# Reading a nanobody interface on a bacterial Fe-S protein

A tryptophan in a loop of the target, a bacterial Fe-S protein, offers a broad aromatic face beside a mostly helical binding site. The binder is a 120-residue nanobody, whose three variable loops, CDR1, CDR2 and CDR3, sit on a supporting framework. All structures and outcomes here are inferred by computation, not measured.

Target sequence: MHRQTRVSCIKSMVRRVKTPCIGVCSTGIGDSVCRGCKRFTHEVIHWNGYTEEEKAHIIRRLDVLLSQVIYGKFAIDNPALLEQGLKHQHIRYDPIASPSTWLFTLLKAGATQIKDLTVFGCRVLPDWRGVSLPELRDTIDADFFTLSQVHYERYFRV

Starting nanobody: QVQLVESGGGMVQPGGSLRLSCAASGFTFSLNFLSWVRRAPGKGPEWVSTILSAPSIISYADSVKGRFTISRDNAKNTLYLQMNSLKPEDTALYYCATIRTKDGRIEDHWGQGTQVTVSS

A model of the two together, with the target as the first chain:
């Protein structure tokens, strides 16, 4: 089954000046990683030509990277309750993705509306309790982006 | 008014050590990842190391693994790079860098750099 992510990393909500360097890049060079989906830019361009197995490999890589970032700030005590919460809120999600991807999806969809994350089977780790969910969402997004950039640098040396 | 100010560069013999610092202001330091990037004479920027906000997820370029150590002190809003076993190839202008995401806006921030020169 083709997994069709929202392919265009065209940011309808993100106002971005295209800069030549994004934390780990040089001035004058375009982004090596899509800021929205965190795939390598060449993966976005060639997505429709990949086999199902190739697409699955890319998604698994992203799940692993995101999980490292998520588990640094959250505990997911009850993944079933998290999934139920996504269904009840009619939030589109990938059922075979990791619970950390589910949590990030929830935060992107409704971080400003969530009063108590424990109703979704999740909690913020003690060191981060003073940080709002929208701030945590934004921090995770930036960390995920740079972690994907670091992986690009190690594989493609650009 | 984000500011990143690098210091600690200088001249050192091969095999020597230096400790770079990056003083940060104008943002909540503990919420941001931070990176070191270097630019050697006649070359483009080369990523050196990154430390995420927390837990301390740390990555190094292969060329510096085992010799360089990135760290941060959130109480002092300061990023560090301990450079040991320095080689002439490490000669470069070293920059502290990050990105911030705020209300859908993505902003790149860089310091002015601090020069490291490794020569006999």
């Amino acid at each position: 089954m083709h997994r069709q992510t929202r392919v265009s990393c065209i940011k309808s909500m993100v106002r971005r000046v295209k800069t030549p360097c994004i934390g780990v890049c040089s001035t004058g060079i375009g982004d090596s990683v899509c800021r929205g989906c965190k795939r390598f830019t060449h993966e976005v361009i060639h997505w429709n030509g990949y086999t199902e197995e190739e697409k699955a490999h890319i998604i698994r890589r992203l799940d692993v990277l995101l999980s490292q970032v998520i588990y640094g700030k959250f505990a997911i005590d009850n993944p079933a309750l998290l999934e139920q919460g996504l269904k009840h809120q009619h939030i589109r999600y990938d059922p075979i993705a990791s619970p950390s991807t589910w949590l990030f999806t929830l935060l992107k969809a409704g971080a400003t509306q969530i009063k108590d994350l424990t109703v979704f089977g999740c909690r913020v780790l003690p060191d981060w309790r003073g940080v709002s969910l929208p701030e945590l969402r934004d921090t995770i997004d930036a960390d995920f982006f740079t972690l994907s950039q670091v992986h690009y640098e190690r594989y493609f040396r650009v | 008014q984000v500011q990143l100010v690098e210091s600690g560069g200088g001249m050192v013999q091969p095999g020597g050590s230096l400790r770079l610092s990056c003083a940060a202001s104008g943002f909540t330091f503990s919420l941001n990842f931070l990176s070191w990037v270097r630019r050697a004479p006649g070359k483009g920027p080369e990523w050196v190391s990154t430390i995420l906000s927390a837990p301390s997820i740390i990555s190094y370029a292969d060329s510096v693994k085992g010799r360089f150590t990135i760290s941060r002190d959130n109480a002092k809003n300061t990023l560090y790079l301990q450079m040991n076993s320095l080689k002439p190839e490490d000669t470069a202008l070293y920059y502290c860098a990050t990105i911030r995401t705020k209300d859908g806006r993505i902003e790149d921030h860089w310091g002015q750099g601090t020069q490291v020169t490794v020569s006999s």

Numbering is sequential along each chain and follows no antibody scheme. Residues belong to the binder unless marked as the target's. Each trial is compared with the working design, the best so far, which at first is the starting nanobody.

## CDR2, CDR3 and the target's charged residues

Trial 1 makes P55L/G104Y. P55 in CDR2 rests against target G72, while G104 in CDR3 has no steady partner. If these are the only differences, does predicted binding remain the same?

Result: No, it decreases sharply, and the edits are dropped. No reliable pose emerges. Proline and glycine both have unusual backbone preferences, so replacing them may reshape the loops.

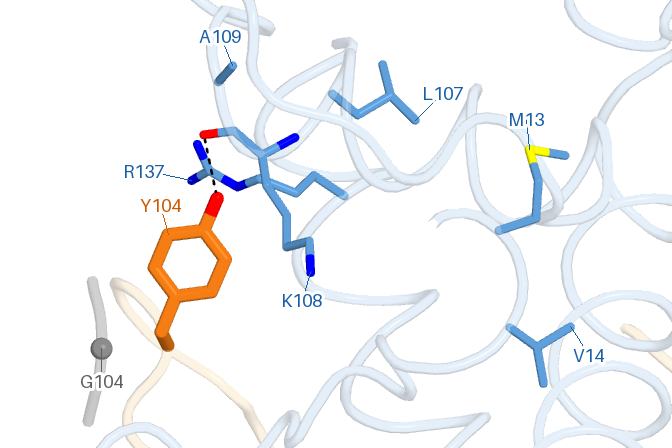
G104Y near target M13, V14 and R137, with the old residue in gray, the new in orange and the target's residues in blue. Dashes in these pictures mark polar contacts in a single prediction; the description keeps to bonds found in a majority of the models.

Trial 2 makes S35H/I106E. S35 in CDR1 has no regular target contact, and I106 in CDR3 lies against target R35. Is the pair expected to harm or help the complex?

Result: It is predicted to be very harmful and is not kept. Glutamate could in principle pair with arginine, but the binder's placement becomes uncertain. Lost nonpolar contact at 106 or crowding at 35 could be responsible.

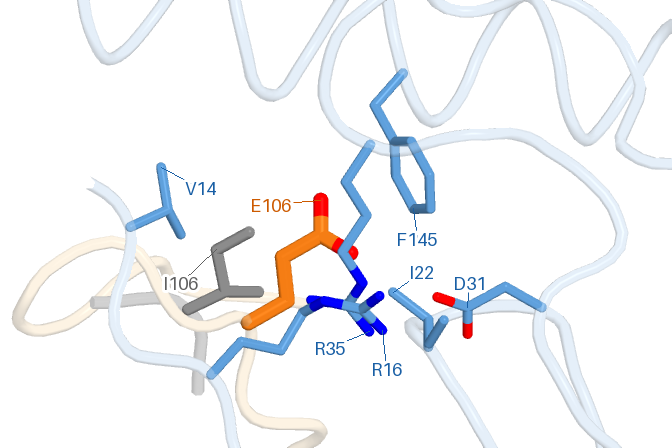
I106E laid onto the earlier pose, near target R35 and F145.

Trial 3 makes L52R/K102D/R105W. L52 in CDR2 touches target D143. In CDR3, K102 grazes target D138 and R105 has no steady partner. Is the modelled effect on affinity enhancing, neutral or detrimental?

Result: Strongly detrimental in the prediction, so the working design stands. Arginine beside an aspartate looks attractive, but no trustworthy pose supports that pairing, and the three changes of charge cannot be separated.

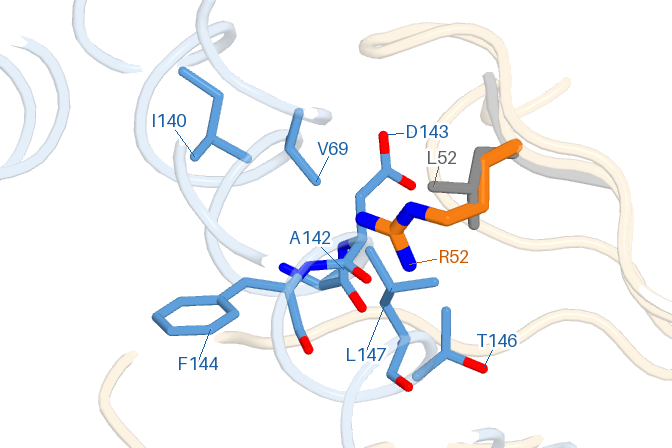
L52R laid onto the earlier pose, near target D143, T146 and L147.

Trial 4 makes T50W/A54N/D108N. In CDR2, T50 brushes target T146 and V150, while A54 touches target W128 and makes a backbone hydrogen bond with target K73. D108 in CDR3 forms a salt bridge with target R35. How does this look for binding?

Result: Poor; predicted binding deteriorates greatly, and the edits are discarded. The pose is unresolved. Tryptophan may be too large for position 50, though either asparagine could contribute.

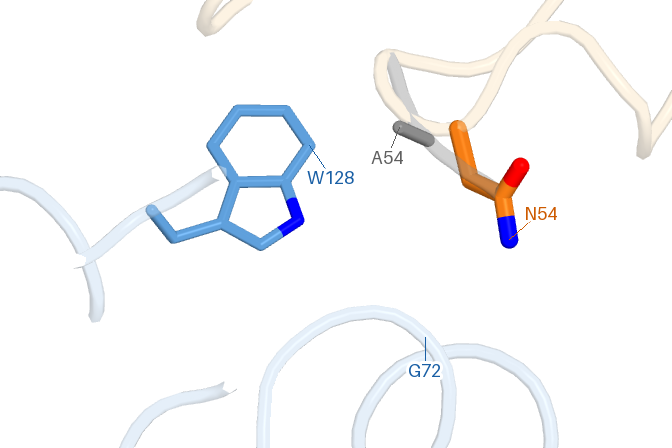
A54N beside target G72 and W128.

## Around the target's tryptophan and along CDR3

Trial 5 makes L31N/T98L/R105Q. L31 in CDR1 nestles against target W128 and V131, whereas T98 and R105 in CDR3 make no lasting contact. Is the binder likely to become stickier?

Result: No, it is predicted to be far less sticky, and nothing is carried forward. No dependable pose remains. A polar amide plausibly suits this greasy patch less well than leucine does.

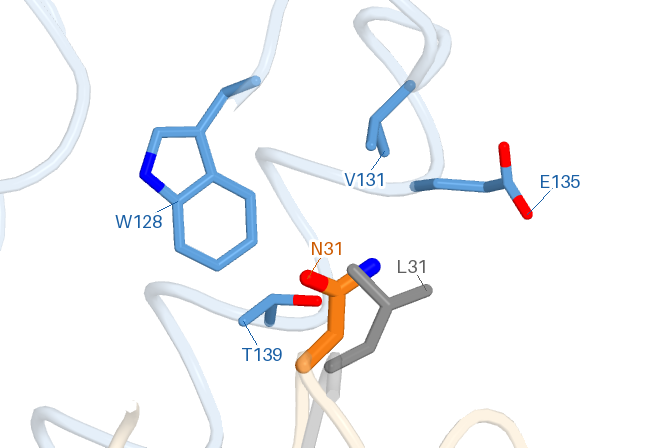
L31N laid onto the earlier pose, near target W128 and V131.

Trial 6 makes G104T/I106E/D108N, all in CDR3. G104 has no steady partner, I106 leans on target R35, and D108 pairs with that arginine's charge. If the budget covers only variants expected to improve binding, does this one qualify?

Result: It doesn't; predicted binding falls steeply and the pose is uncertain. I106E now appears in two losing variants, which casts suspicion on it without isolating it.

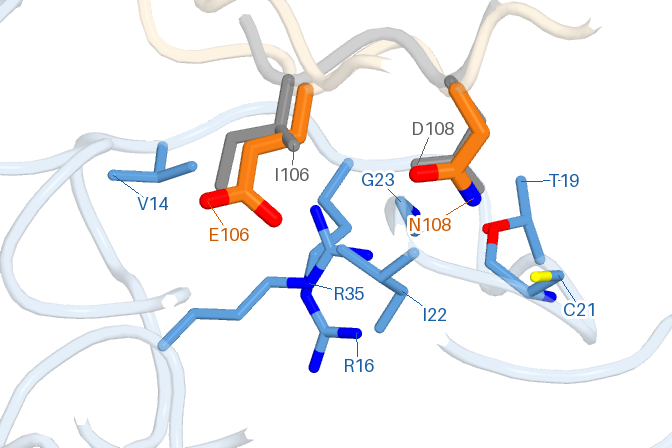
I106E/D108N laid onto the earlier pose, near target R16, I22 and R35.

Trial 7 makes A54S/D103G. A54 meets target K73 and W128, and D103 in CDR3 lightly touches target D138. With only these differences, does predicted binding stay the same?

Result: No, it decreases greatly, and both edits are left behind. There are no reliable new contacts to explain why. Glycine might loosen CDR3, but the serine's share is unknown.

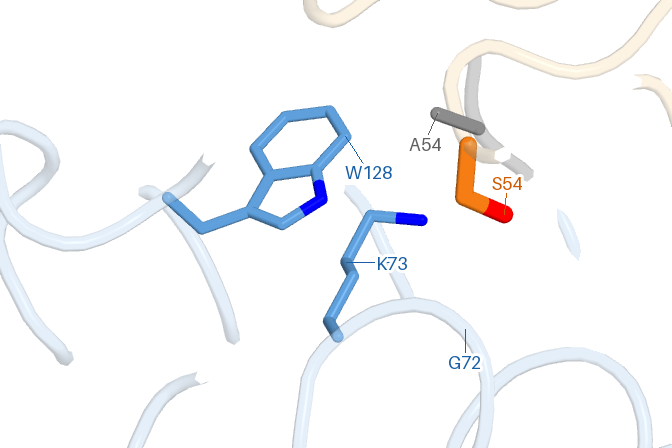
A54S laid onto the earlier pose, beside target G72, K73 and W128.

Trial 8 makes L31E/G104Y. L31 sits against target W128 and V131, and G104 lacks a consistent contact. Is this harmful or helpful to the modelled complex?

Result: Very harmful, so the working design is unchanged. The prediction settles on no clear arrangement. Burying a carboxylate against nonpolar groups is generally costly, which may matter here, although G104Y also belongs to an earlier losing pair.

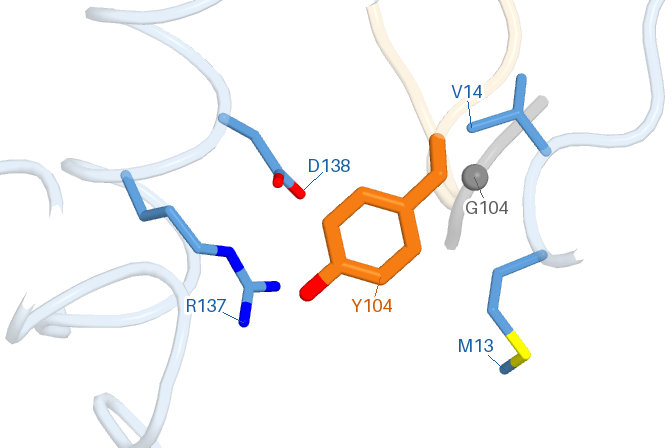
G104Y laid onto the earlier pose, near target M13, V14, R137 and D138.

Trial 9 makes T101Y/G104Y in CDR3. T101 rests on target D138, while G104 has no regular partner. Would you class the effect on affinity as enhancing, neutral or detrimental?

Result: It is computed to be strongly detrimental, and the pair is dropped. No credible pose results, perhaps because two rings overcrowd the loop. Every variant containing G104Y fares badly, though none tests it alone.

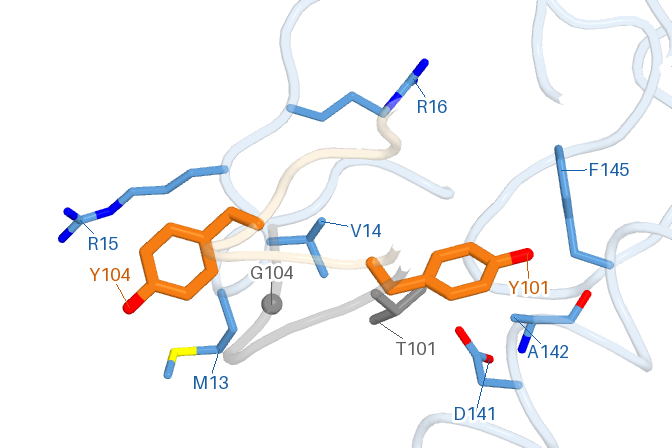
T101Y/G104Y laid onto the earlier pose, near target V14, D141 and F145.

## The loops facing the target's helical surface

Trial 10 makes S53W/I99W. S53 in CDR2 hydrogen-bonds to target K73, and I99 in CDR3 presses against target F145. How does this pair look for binding?

Result: Poor; predicted binding is much weaker, and neither edit stays. The pose is unreliable. Tryptophan removes the small hydroxyl group at 53, and its bulk may be hard to accommodate at either site.

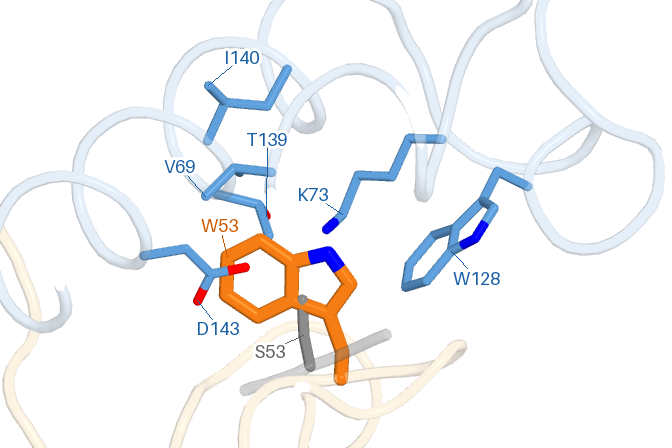
S53W laid onto the earlier pose, near target K73, W128 and D143.

Trial 11 makes F33Q/I99D. F33 in CDR1 covers target A142 and T146, and I99 contacts target F145. Is this likely to make the binder stickier?

Result: No, predicted binding is about unchanged, and the working design stays. Q33 touches and hydrogen-bonds to target T146, while D99 only skims target R35, F145 and Q149. The pose shifts, L52 gains contact with target T146, and D108 loses its salt bridge. Gains may offset losses, and neither large hydrophobic side chain seems indispensable.

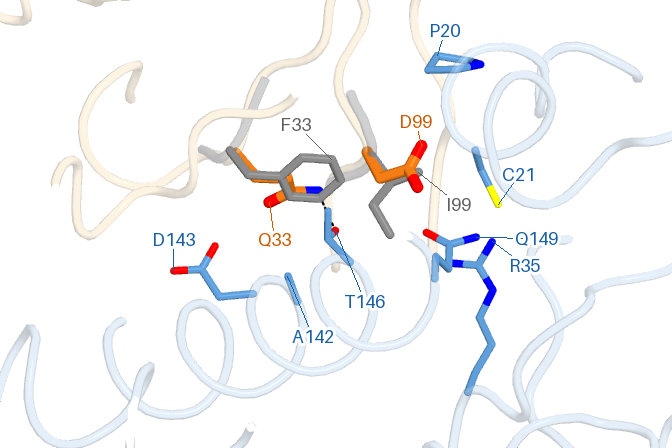
F33Q/I99D near target R35, A142, T146 and Q149.

Trial 12 makes L31M/T98N. L31 contacts target W128 and V131, and T98 has no steady partner. If only a predicted gain earns a place, does this variant qualify?

Result: It doesn't; computed binding drops a long way, leaving no convincing pose. Methionine preserves hydrophobicity, so leucine's branched shape may matter, or T98 may support CDR3 without touching the target.

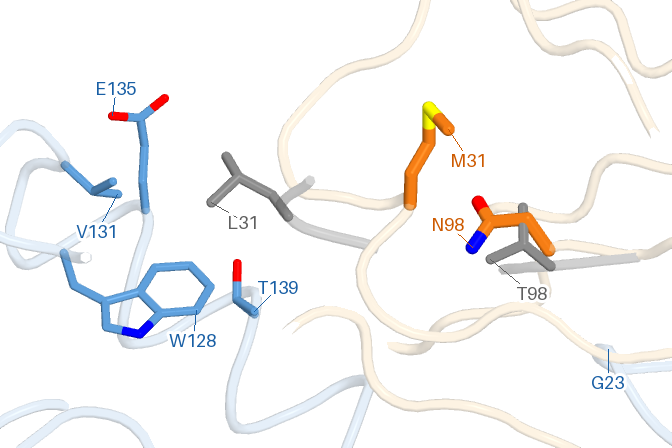
L31M/T98N laid onto the earlier pose, near target G23, W128 and V131.

Trial 13 makes A97S/D103T/D108K in CDR3. A97 has no regular contact, D103 grazes target D138, and D108 pairs with target R35. If nothing else differs, does predicted binding hold steady?

Result: No, it decreases sharply, and the edits are set aside. The binder's position is uncertain. Lysine could repel target R35, a harsher change than simply losing the salt bridge, but the other edits may share the blame.

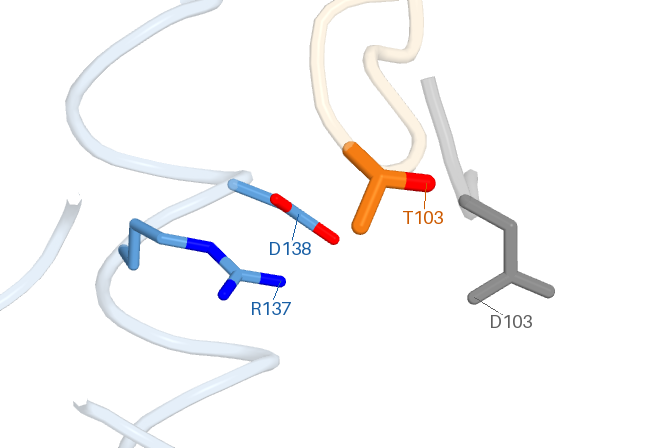
D103T beside target R137 and D138.

## CDR1 and its neighbouring loops

Trial 14 makes S30R/A54T. S30 in CDR1 just reaches target W128. A54 rests on the same ring and has a backbone hydrogen bond with target K73. Is the pair harmful or helpful to the complex?

Result: It is predicted to be very helpful, and this becomes the working design. R30 lies against target W128 and hydrogen-bonds to the backbone of target D127. T54 hydrogen-bonds to target K73 but gives up the ring contact. L31 gains a backbone hydrogen bond with target T139, while P55 leaves target G72. Arginine's long stem and hydrogen-bonding tip plausibly suit this target loop, though the gain belongs to the pair.

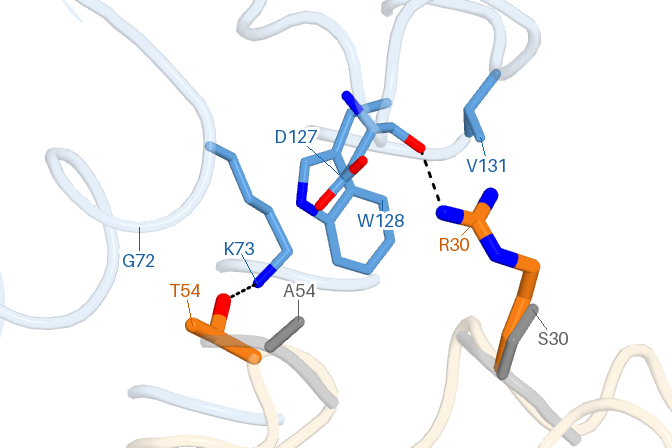
S30R/A54T near target K73, D127 and W128.

Trial 15 makes R30K/L31F. R30 engages target D127 and W128. L31 now touches target W128, V131 and E135, alongside its backbone bond with target T139. Is the expected effect on affinity enhancing, neutral or detrimental?

Result: Strongly detrimental in the prediction, so R30 and L31 remain. K30 reproduces arginine's contacts, and F31 keeps the packing but loses the bond with target T139. L52 gains contact with target T146. The ring may displace the backbone, but these modest differences hardly explain so large a loss.

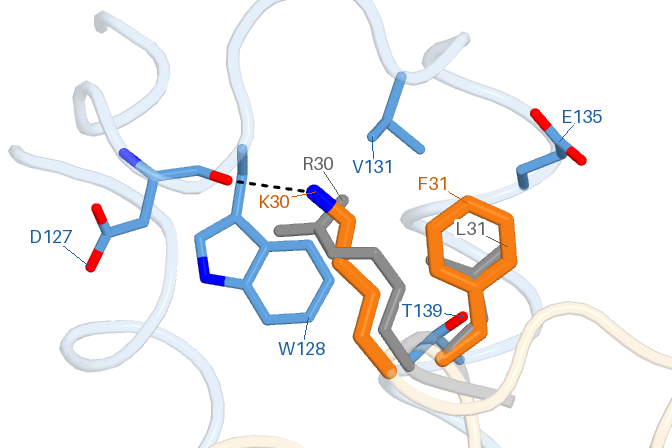
R30K/L31F near target D127, W128, V131 and T139.

Trial 16 makes R30L/D103E. R30 contacts target W128 and the backbone of target D127. In this working design, D103 forms a salt bridge with target R137 and sits near the like charge of target D138. How does this look for binding?

Result: Poor; predicted binding deteriorates, and the pair is not kept. The pose shifts. L30 still meets target W128 but has no polar tip for target D127, and E103 trades the salt bridge for a backbone hydrogen bond with target D138. Either lost interaction could matter.

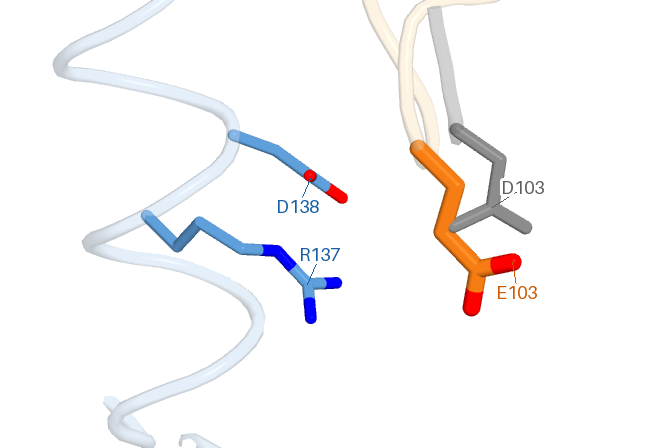
D103E beside target R137 and D138, with the old binder laid onto the new pose.

Trial 17 makes R30S/L31Y. R30 spans target D127 and W128, while L31 meets target W128, V131, E135 and T139. Is a stickier binder likely?

Result: No, it is predicted to be less sticky, and the working design holds. Y31 retains leucine's contacts, but S30 loses the hydrogen bond and only brushes target W128. In a shifted pose, P45, S53 and W110 gain contacts with target T27, W128 and V24, respectively. These may fail to compensate for the shorter reach at 30.

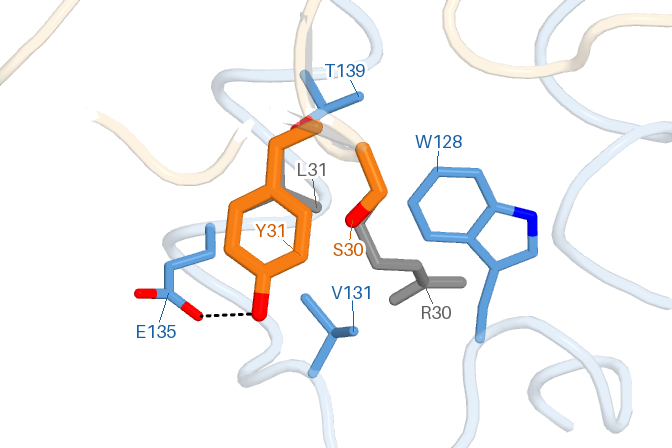
R30S/L31Y near target W128, V131, E135 and T139, with the old binder laid onto the new pose.

Trial 18 makes F33S/I99A/D108S. F33 lies over target A142 and T146, I99 meets target F145, and D108 now only grazes target R35. With a budget reserved for predicted improvements, does this qualify?

Result: It qualifies; predicted binding goes up, and all three edits are kept. S33 hydrogen-bonds to target D143 and still touches target T146, while A99 keeps contact with target F145. As the pose shifts, L52 reaches target T146, T101 contacts target D138 and hydrogen-bonds to target D141, and D103 loses both its salt bridge and its like-charge neighbour. Smaller side chains may let the loops settle better against the helix, though no edit is isolated.

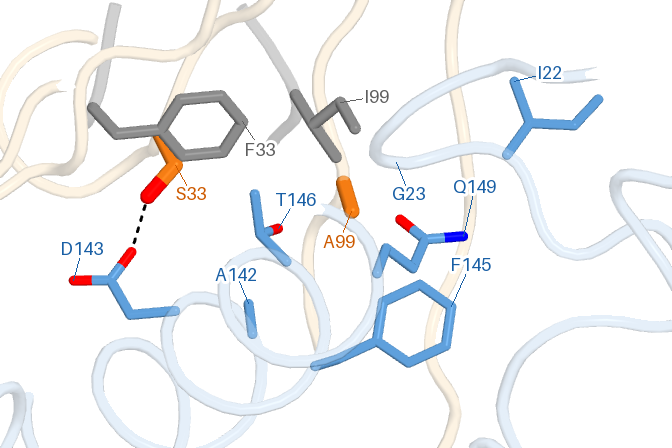
F33S/I99A near target D143, F145 and T146.

## What this target wants from a binder

The best design overall comes from trial 18. It carries S30R/F33S/A54T/I99A/D108S and is predicted to bind far better than the start, with a confidently modelled interface.

Final sequence: QVQLVESGGGMVQPGGSLRLSCAASGFTFRLNSLSWVRRAPGKGPEWVSTILSTPSIISYADSVKGRFTISRDNAKNTLYLQMNSLKPEDTALYYCATARTKDGRIESHWGQGTQVTVSS

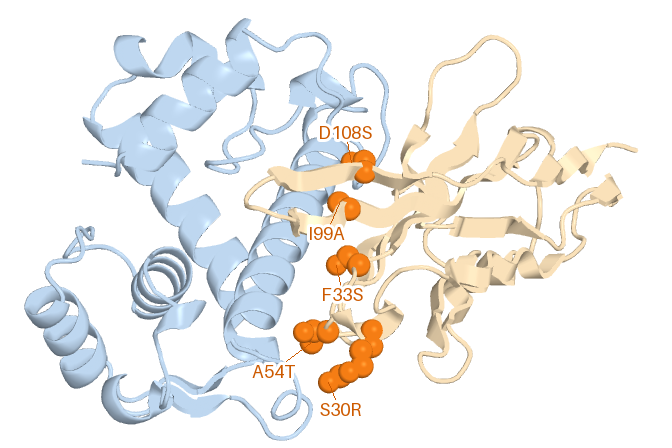
The whole final complex, with the target pale blue, the binder pale orange and side chains that differ from the start as orange spheres.

Around target W128, the predictions favor arginine at 30, reaching the backbone of target D127, and leucine at 31 against the nonpolar patch. They favor small hydroxyl side chains at 33, 53 and 54 to hydrogen-bond with target K73 and D143, and another at 101 for target D141. Nonpolar side chains fill in nearby: L52 meets target T146 and L147, alanine suffices at 99 beside target F145, and I106 lies against target R35 and F145.

The framework also carries part of the modelled interface, although no trial varies it. W47 covers target V24, V150, E153 and R154, D62 forms a salt bridge with target R154, and P45 and W110 meet the target loop from C25 to T27.

The predictions disfavor variants that replace L31 or R30, add bulky aromatics to CDR2 or CDR3, or place glutamate at 106 or lysine at 108. Because every trial combines edits, these are inferred preferences. Taken together, they favor compact side chains and well-placed hydrogen bonds along the target's helices, with a long reach beside its tryptophan.